The target is DUF5615 domain-containing protein.

Target sequence: MLKFVIDEDLPRSTGIILKENGYDVLDIRDYGLRGKSDEKIYEFAQENEAVVLTGDRGFGNIQRFPLGEHSGIVVTRFPNEMPTLMINRKLLVGLKCINEEDYKGNVIIIDSLKIRIRKPES

Starting binder sequence: MPLVKNPDGETSVEPLAFVAAVLKRTAEQIAEIEEAIKEAKKKGASKRVLRRLRRIRRYKRRGYRGALARYRELEAQ

Backbone model:
């Protein structure tokens, strides 16, 4: 049901563990989008009604990627020194703690001990 | 999980519930690595392999202590 687009900022193993846990994943490396701009990756996610999942803080810029206009953007903020295996496991815990209806239109920031959600104004 | 709206207008997943979920999963992972260490010893794994597994366990235990400290801070509010 829930579909993610993963960019080069996250390792391939992230996509693999998500697929193993019932998520649909589009890794841009498999679609000829390696090295493309954030805007191109965003367009690809829009076309696929997919949530962008990335470690690139630039995707949290609501002037570039307006709230309410996409299927969701999840930005991870884990320490640089954290091993990939731990990042993947903590990310999985975080994703499972977010209700499916809270992705669409929102920017979600997942760190080790907090999940923040930016919603369109209501 | 429930969402809460913070005084600054920011929305977050309910912090106590989220940290509780992190604690639960980390405890499970510590139990898993402890079993992996037992199995490695039983199979005669090298000192290098055991050191790596114990390093992973130490890292997970550190993460658990941090999450627990955060949980206690949130409870005290």
């Amino acid at each position: 049901m829930l579909k993610f687009v993963i960019d080069e900022d996250l390792p391939r193993s992230t996509g693999i563990i998500l697929k193993e846990n019932g998520y649909d994943v589009l890794d841009i490396r498999d679609y000829g989008l390696r090295g493309k701009s954030d805007e191109k990756i965003y367009e690809f996610a829009q076309e696929n009604e997919a949530v962008v999942l990335t470690g690139d803080r630039g995707f949290g810029n609501i002037q570039r990627f307006p709230l309410g206009e996409h299927s969701g953007i999840v930005v991870t903020r884990f320490p640089n020194e954290m091993p990939t295996l731990m990042i993947n496991r903590k990310l999985l815990v975080g994703l499972k703690c977010i209700n499916e209806e809270d992705y669409k239109g929102n920017v979600i920031i997942i760190d080790s001990l907090k999940i923040r959600i930016r919603k369109p104004e209501s | 999980m429930p969402l809460v709206k913070n005084p600054d207008g920011e929305t977050s997943v309910e912090p106590l519930a989220f940290v509780a979920a992190v604690l639960k999963r980390t405890a499970e992972q510590i139990a898993e690595i402890e079993e992996a260490i037992k199995e490695a010893k039983k199979k005669g794994a090298s000192k290098r392999v055991l050191r790596r597994l114990r390093r992973i366990r130490r890292y997970k235990r550190r993460g658990y202590r941090g999450a627990l400290a955060r949980y206690r801070e949130l409870e005290a509010q």

All structures and binding changes described here are computed predictions, not laboratory measurements.

## Design 1: A67L

Would I regret ordering the binder with A67L? Probably, as predicted binding gets far worse. A67, in the binder's second helix, only grazes target L113, and leucine does no more. New packing appears elsewhere, including binder F18 and V22 against target V93, so the contacts do not explain the loss. The starting design remains the running best.

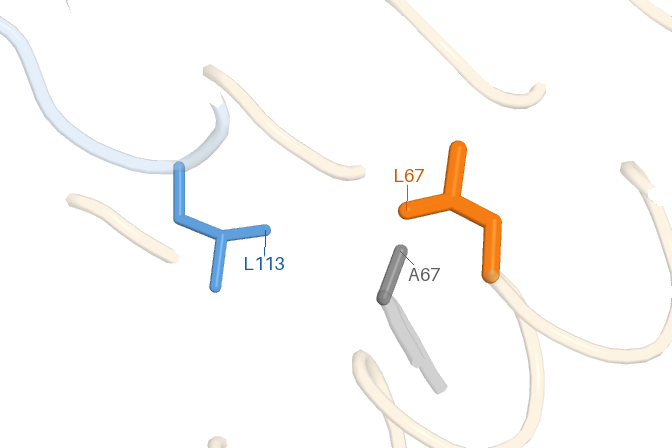
A67L beside target L113, with the old side chain in gray, the new one in orange and the target's residues in blue. Here and below, any dashes link polar atoms that lie close in one sampled model; some don't hold up in repeat predictions, and the text doesn't count them.

## Design 2: S12K

What happens to binding in the S12K variant? It is predicted to fall sharply. On the binder's second strand, S12 lightly brushes target I115, R116 and I117, whereas lysine lies against R116. That puts two positive side chains together, a plausible source of the penalty. Binder R25 also ends up near the like charge of target R89. The mutation is dropped.

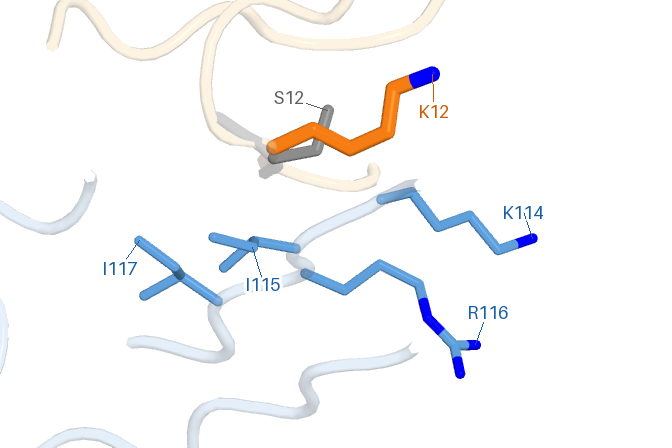
S12K with target K114, I115, R116 and I117.

## Design 3: F18L+V22E

Should I expect F18L+V22E to boost binding? No, expect a steep decline. F18, in the binder's first helix, nestles against target G94, C97, L113, K114 and I115, while binder V22 skims target V93, S112 and L113. The variant cannot be placed reliably on the target, so its contacts are unknown. Losing the aromatic ring or adding a charge beside this largely nonpolar patch could each hurt. Neither mutation is kept.

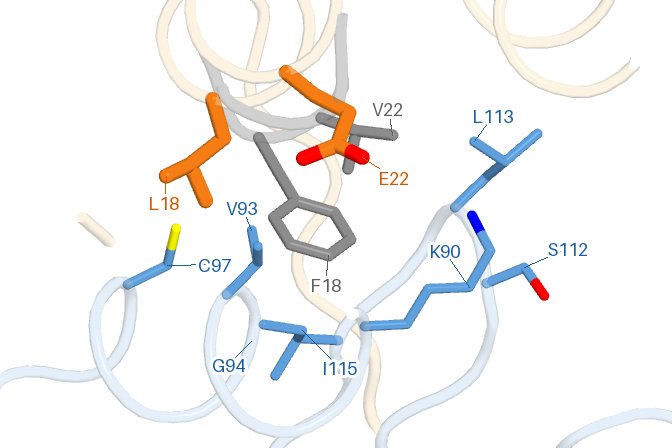
F18L+V22E laid onto the running best's pose, with target K90, V93, G94, C97, S112, L113 and I115.

## Design 4: T11L+S12E

Is T11L+S12E something I'd regret ordering? No, it improves predicted binding. Binder position 11 keeps its backbone hydrogen bond to target I117, and leucine adds packing against target I117 and K119. Binder E12 rests on target R116, which binder E10 no longer packs against. Glutamate plausibly suits this positive neighbor where lysine did not, although this design cannot divide the credit between its mutations. Both are carried into the new running best.

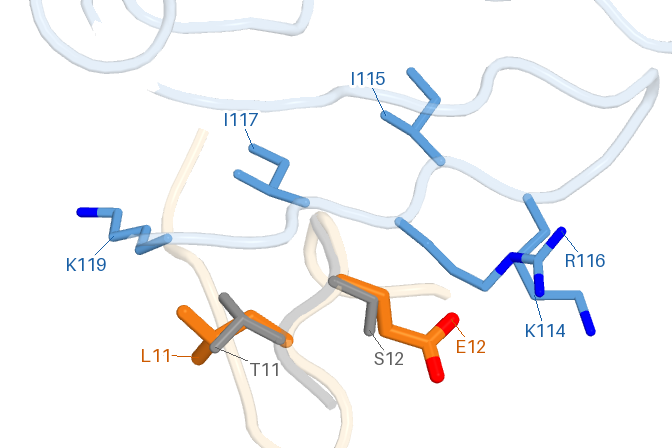
T11L+S12E with target K114, I115, R116, I117 and K119.

## Design 5: R25D

What does R25D do to binding? It is predicted to go up. In the binder's first helix, R25 leans on target V93 but holds its positive charge close to target R89. Aspartate keeps the V93 contact and forms a salt bridge with R89. The gain probably comes from relieving the repulsion, with possible help from the new attraction. R25D joins the running best.

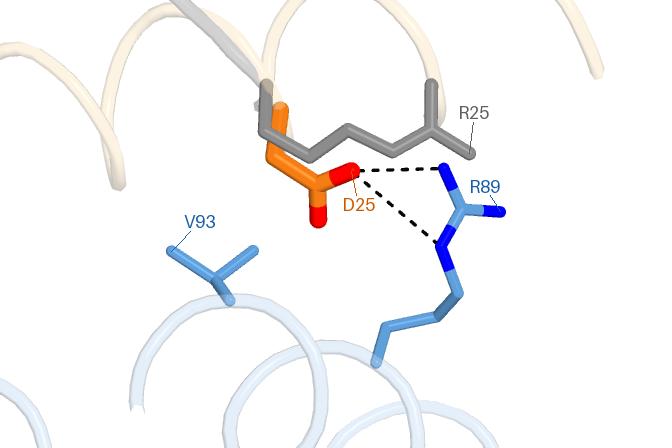
R25D with target R89 and V93.

## Design 6: E28W

Should I expect a boost in binding from E28W? No, expect little change. E28, in the binder's first helix, has only a glancing contact with target R89, and tryptophan finds no lasting partner. The salt bridge from binder E32 to target R89 disappears without an evident cost. Extra bulk seems to offer nothing at this fringe position, and the running best stays as it is.

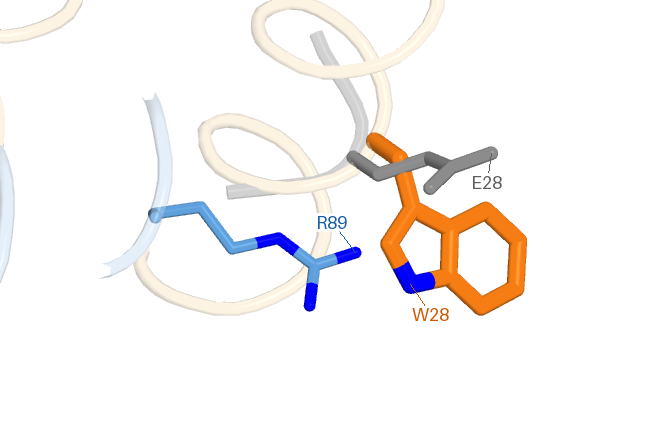
E28W with target R89.

## Design 7: M1I+Q29I

Would I regret choosing M1I+Q29I? Probably, since computed binding gets worse. At the binder's N-terminus, isoleucine still touches target C97 and hydrogen bonds to target N99, but the backbone bond to C97 is lost. Binder position 29 meets target R89 with either side chain. Binder E32 also loses its salt bridge to R89, and binder Y59 its contact with target M82. Either mutation could be responsible, and neither is kept.

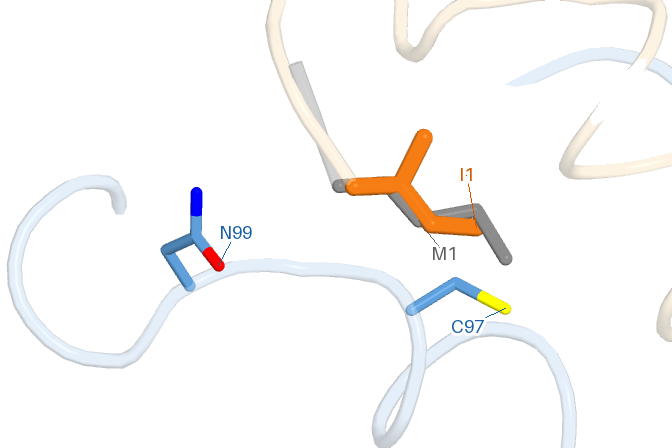
M1I with target C97 and N99.

## Design 8: F18D+A21G

How does binding fare in the F18D+A21G variant? It is predicted to drop a long way. Aspartate replaces the ring that covers target G94, C97 and L113 through I115, while glycine removes a methyl group just within reach of target V93 and C97. No dependable bound structure emerges. Both designs that replace binder F18 do badly, suggesting that it is an anchor, although neither changes it alone and glycine may also loosen the helix. The pair is discarded.

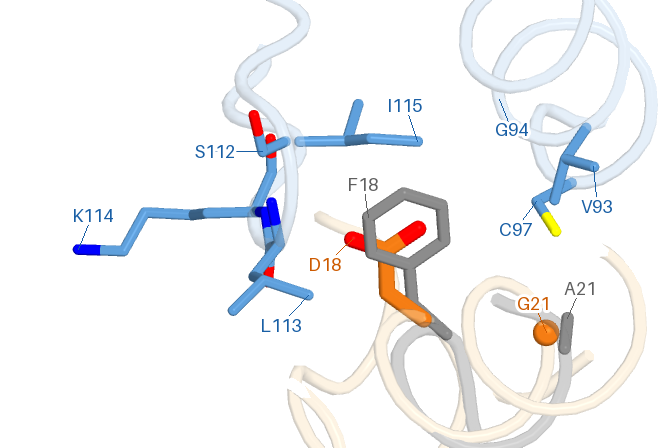
F18D+A21G laid onto the running best's pose, with target V93, G94, C97, S112, L113, K114 and I115.

## Design 9: M1L+E14D

Can I expect M1L+E14D to strengthen binding? No, it is predicted to stay about the same. Leucine reproduces methionine's packing on target C97 and its backbone hydrogen bonds to target C97 and N99. Binder position 14, in a loop, has no consistent target contact with either acid. These conservative swaps leave the chemistry much as it was, and the running best is unchanged.

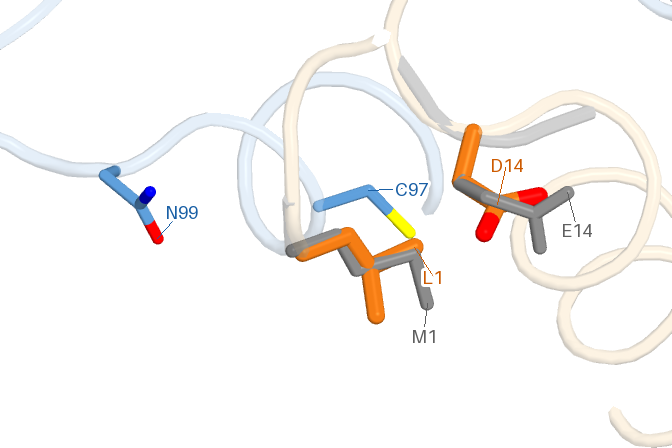
M1L+E14D with target C97 and N99.

## Design 10: Q29I

Is Q29I alone an order I'd regret? Probably, because predicted binding weakens. Both glutamine and isoleucine reach from the binder's first helix to target R89, so lost packing is not the explanation. A polar side chain may simply be a better neighbor for arginine. Q29I could therefore account for the decline in design 7, though that does not clear M1I. The running best keeps Q29.

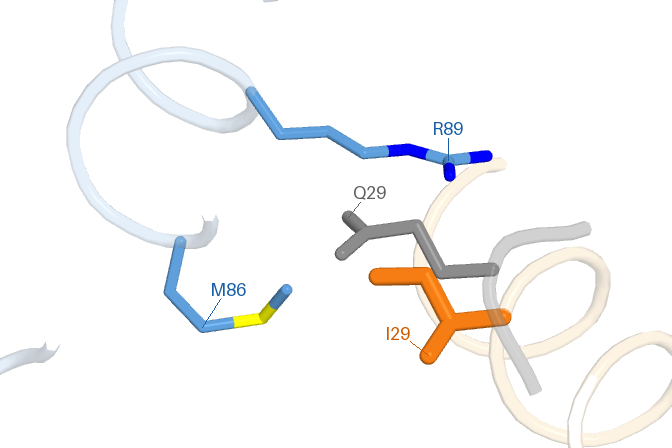
Q29I with target M86 and R89.

## Design 11: A21P+D25N

What happens to binding with A21P+D25N? It is expected to stay put. Proline packs against target V93, which alanine hardly reached. Asparagine keeps its own V93 contact but gives up the salt bridge to target R89. Avoiding a positive charge at binder position 25 may thus matter more than making that bridge, unless the added packing offsets a loss. Neither mutation is adopted.

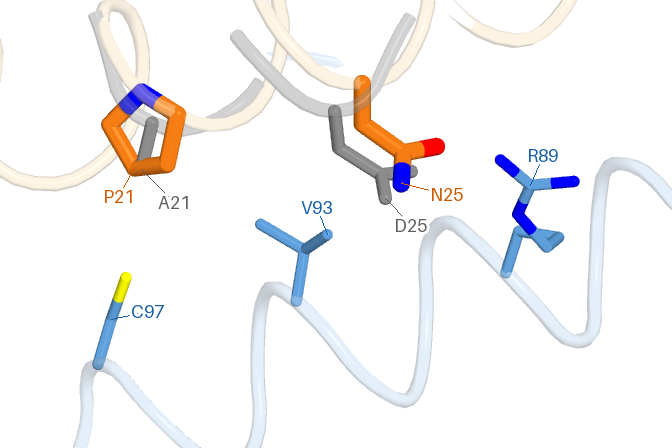
A21P+D25N with target R89, V93 and C97.

## Design 12: M1L+K42R

Should I expect M1L+K42R to boost binding? No, expect essentially no change. Leucine again preserves the contacts with target C97 and N99, and position 42 in the binder's first helix has no regular target partner before or after. Binder E32 and Y59 lose the same contacts as in design 7, suggesting that those losses alone did not cause that decline. The running best stands.

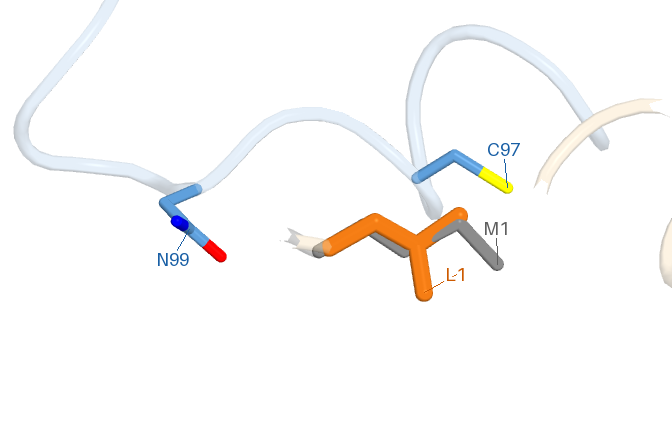
M1L with target C97 and N99.

## Design 13: L11Q

Would I be sorry to have ordered L11Q? Not really, as modelled binding is about the same. Glutamine retains the backbone hydrogen bond to target I117 and the contact with target K119, but no longer packs on I117. That packing looks dispensable, which points toward S12E as the more useful half of design 4 without proving it. L11 stays in the running best.

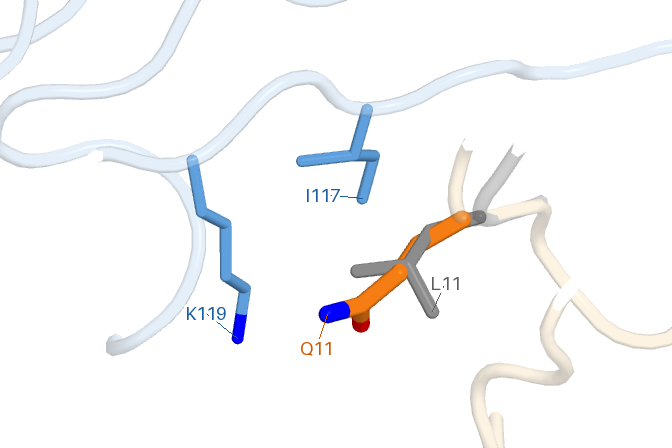
L11Q with target I117 and K119.

## Design 14: G63F

What becomes of binding in the G63F variant? It is predicted to rise. G63, in the binder's second helix, has no side chain and no sustained contact with the target. Phenylalanine reaches target M82, M86, K90, S112 and L113, apparently filling a vacant space whose methionines and leucine suit an aromatic ring. Binder V22 also settles against target K90 and L113, and binder D25 gains a salt bridge to K90. G63F joins the running best.

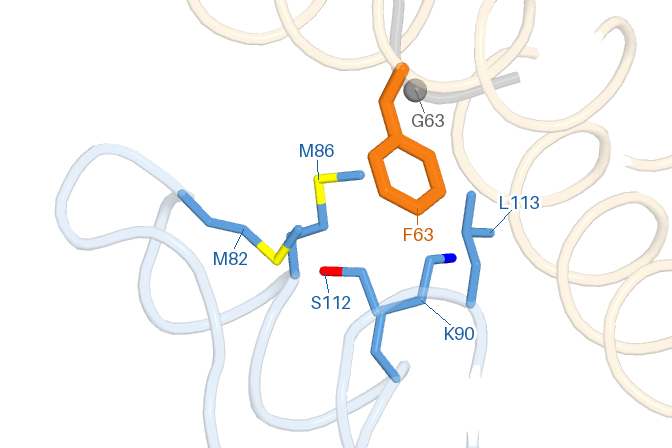
G63F with target M82, M86, K90, S112 and L113.

## Design 15: Q29E+R70F

Is Q29E+R70F likely to boost binding? No, the prediction hardly moves. Glutamate stays against target R89 and adds a salt bridge to target K90. In the binder's second helix, phenylalanine rests on target L113 as arginine did. The extra bridge may do little more than repay the cost of taking charges away from water, or the mutations may offset each other. Neither is carried forward.

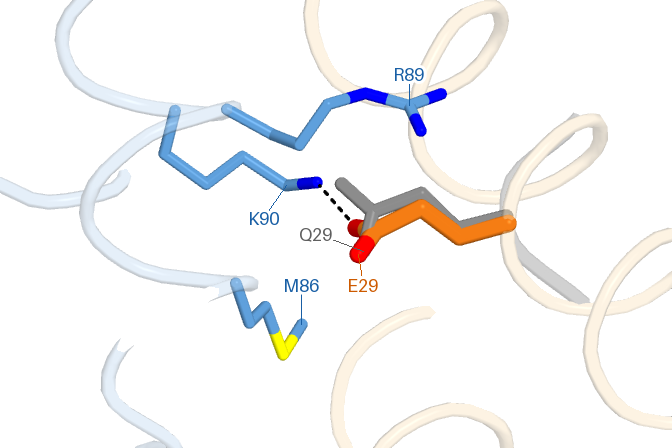
Q29E with target M86, R89 and K90.

## Design 16: V13M+R70L

Is V13M+R70L something I'd regret ordering? Probably, as predicted binding declines. On the binder's second strand, methionine keeps valine's backbone hydrogen bond and packing with target I115, and extends to target C97 and I98. Binder position 70 still meets target L113, while binder E12 shifts from target K114 to R116. The longer residue at 13 may crowd the strand pairing, but a cost from R70L cannot be excluded. The pair is set aside.

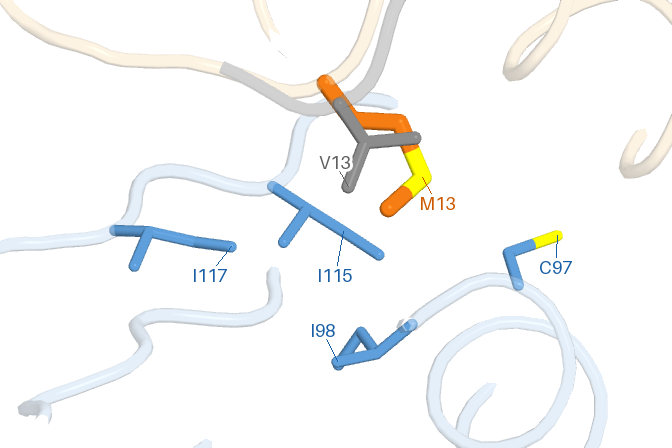
V13M with target C97, I98, I115 and I117.

## Design 17: L11V

What happens to binding with L11V? It is predicted to hold steady. Valine gives up leucine's packing on target I117 and K119 but preserves the backbone hydrogen bond to I117. Leucine, glutamine and valine all share that bond, so binder position 11 seems to contribute mainly through its backbone. The running best keeps leucine.

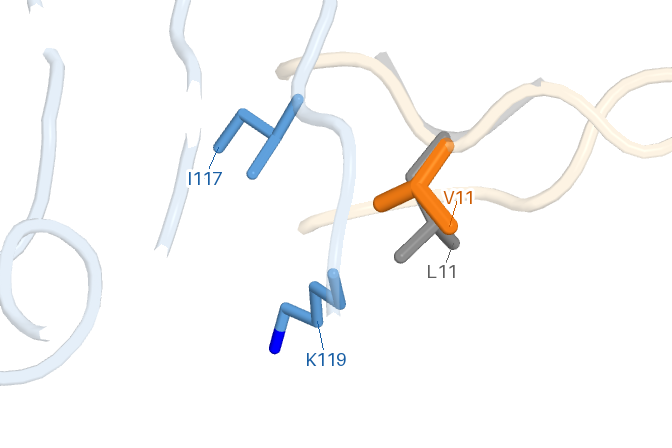
L11V with target I117 and K119.

## Design 18: V13F+T26D

Should I expect tighter binding from V13F+T26D? No, expect a large decline. Phenylalanine keeps the contacts with target I115 and also presses on target I98, D102 and I117. In the binder's first helix, aspartate turns threonine's hydrogen bond with target K90 into a salt bridge. Meanwhile, binder V22 loses its packing on target K90 and L113, and binder E12 again moves from target K114 to R116. Bulk at 13 may disturb the fit, as suspected with methionine, but T26D could also contribute. Neither is kept.

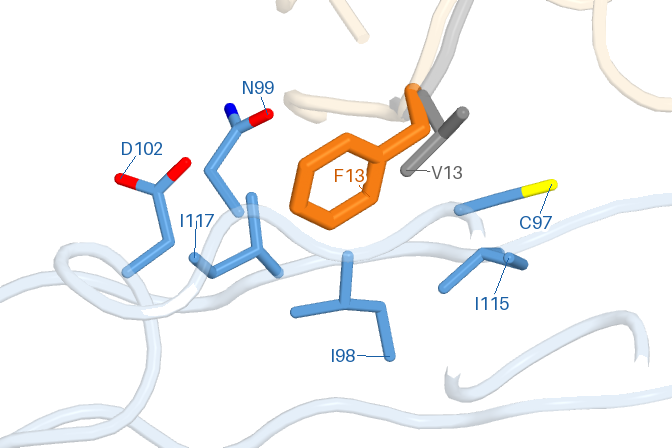
V13F with target C97, I98, N99, D102, I115 and I117.

## The overall best and what the predictions favor

Design 14 is the overall best. It carries T11L+S12E+R25D+G63F and is predicted to bind far better than the starting design, with a confidently modelled interface.

Final binder sequence: MPLVKNPDGELEVEPLAFVAAVLKDTAEQIAEIEEAIKEAKKKGASKRVLRRLRRIRRYKRRFYRGALARYRELEAQ

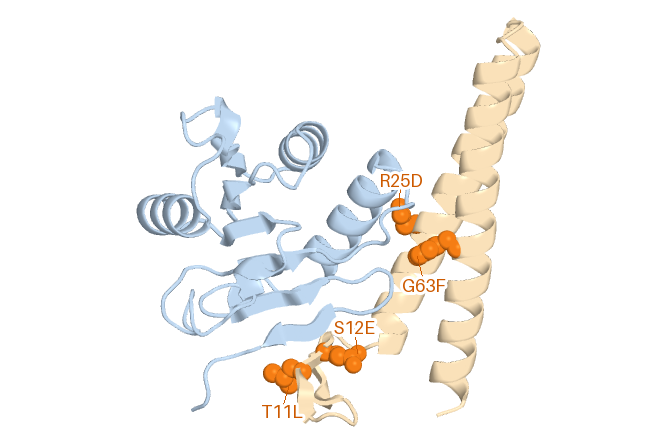
The whole final complex, with the target in pale blue, the binder in pale orange and the side chains that differ from the start as orange spheres.

The predictions favor two aromatic anchors on the binder: F18 against target G94, C97 and L113 through I115, and F63 against the patch around target M82, M86 and L113. Beside them, binder positions 11 and 13 pair through their backbones with target I117 and I115. Position 11 accepts leucine, glutamine or valine. Valine is the safest choice at 13, although larger residues appear there only alongside other mutations.

Around this core, the predictions favor acidic or neutral polar residues facing the target's positive charges. That means glutamate at binder 12, near target K114 and R116, and aspartate or perhaps asparagine at binder 25, near target R89 and K90. Binder 29, also beside R89, suits glutamine or perhaps glutamate.

They argue against positive charges at binder 12 or 25, isoleucine at 29, leucine in place of the small A67, and giving up F18. Added contacts alone are a poor guide, since several designs gain them while their predicted binding falls.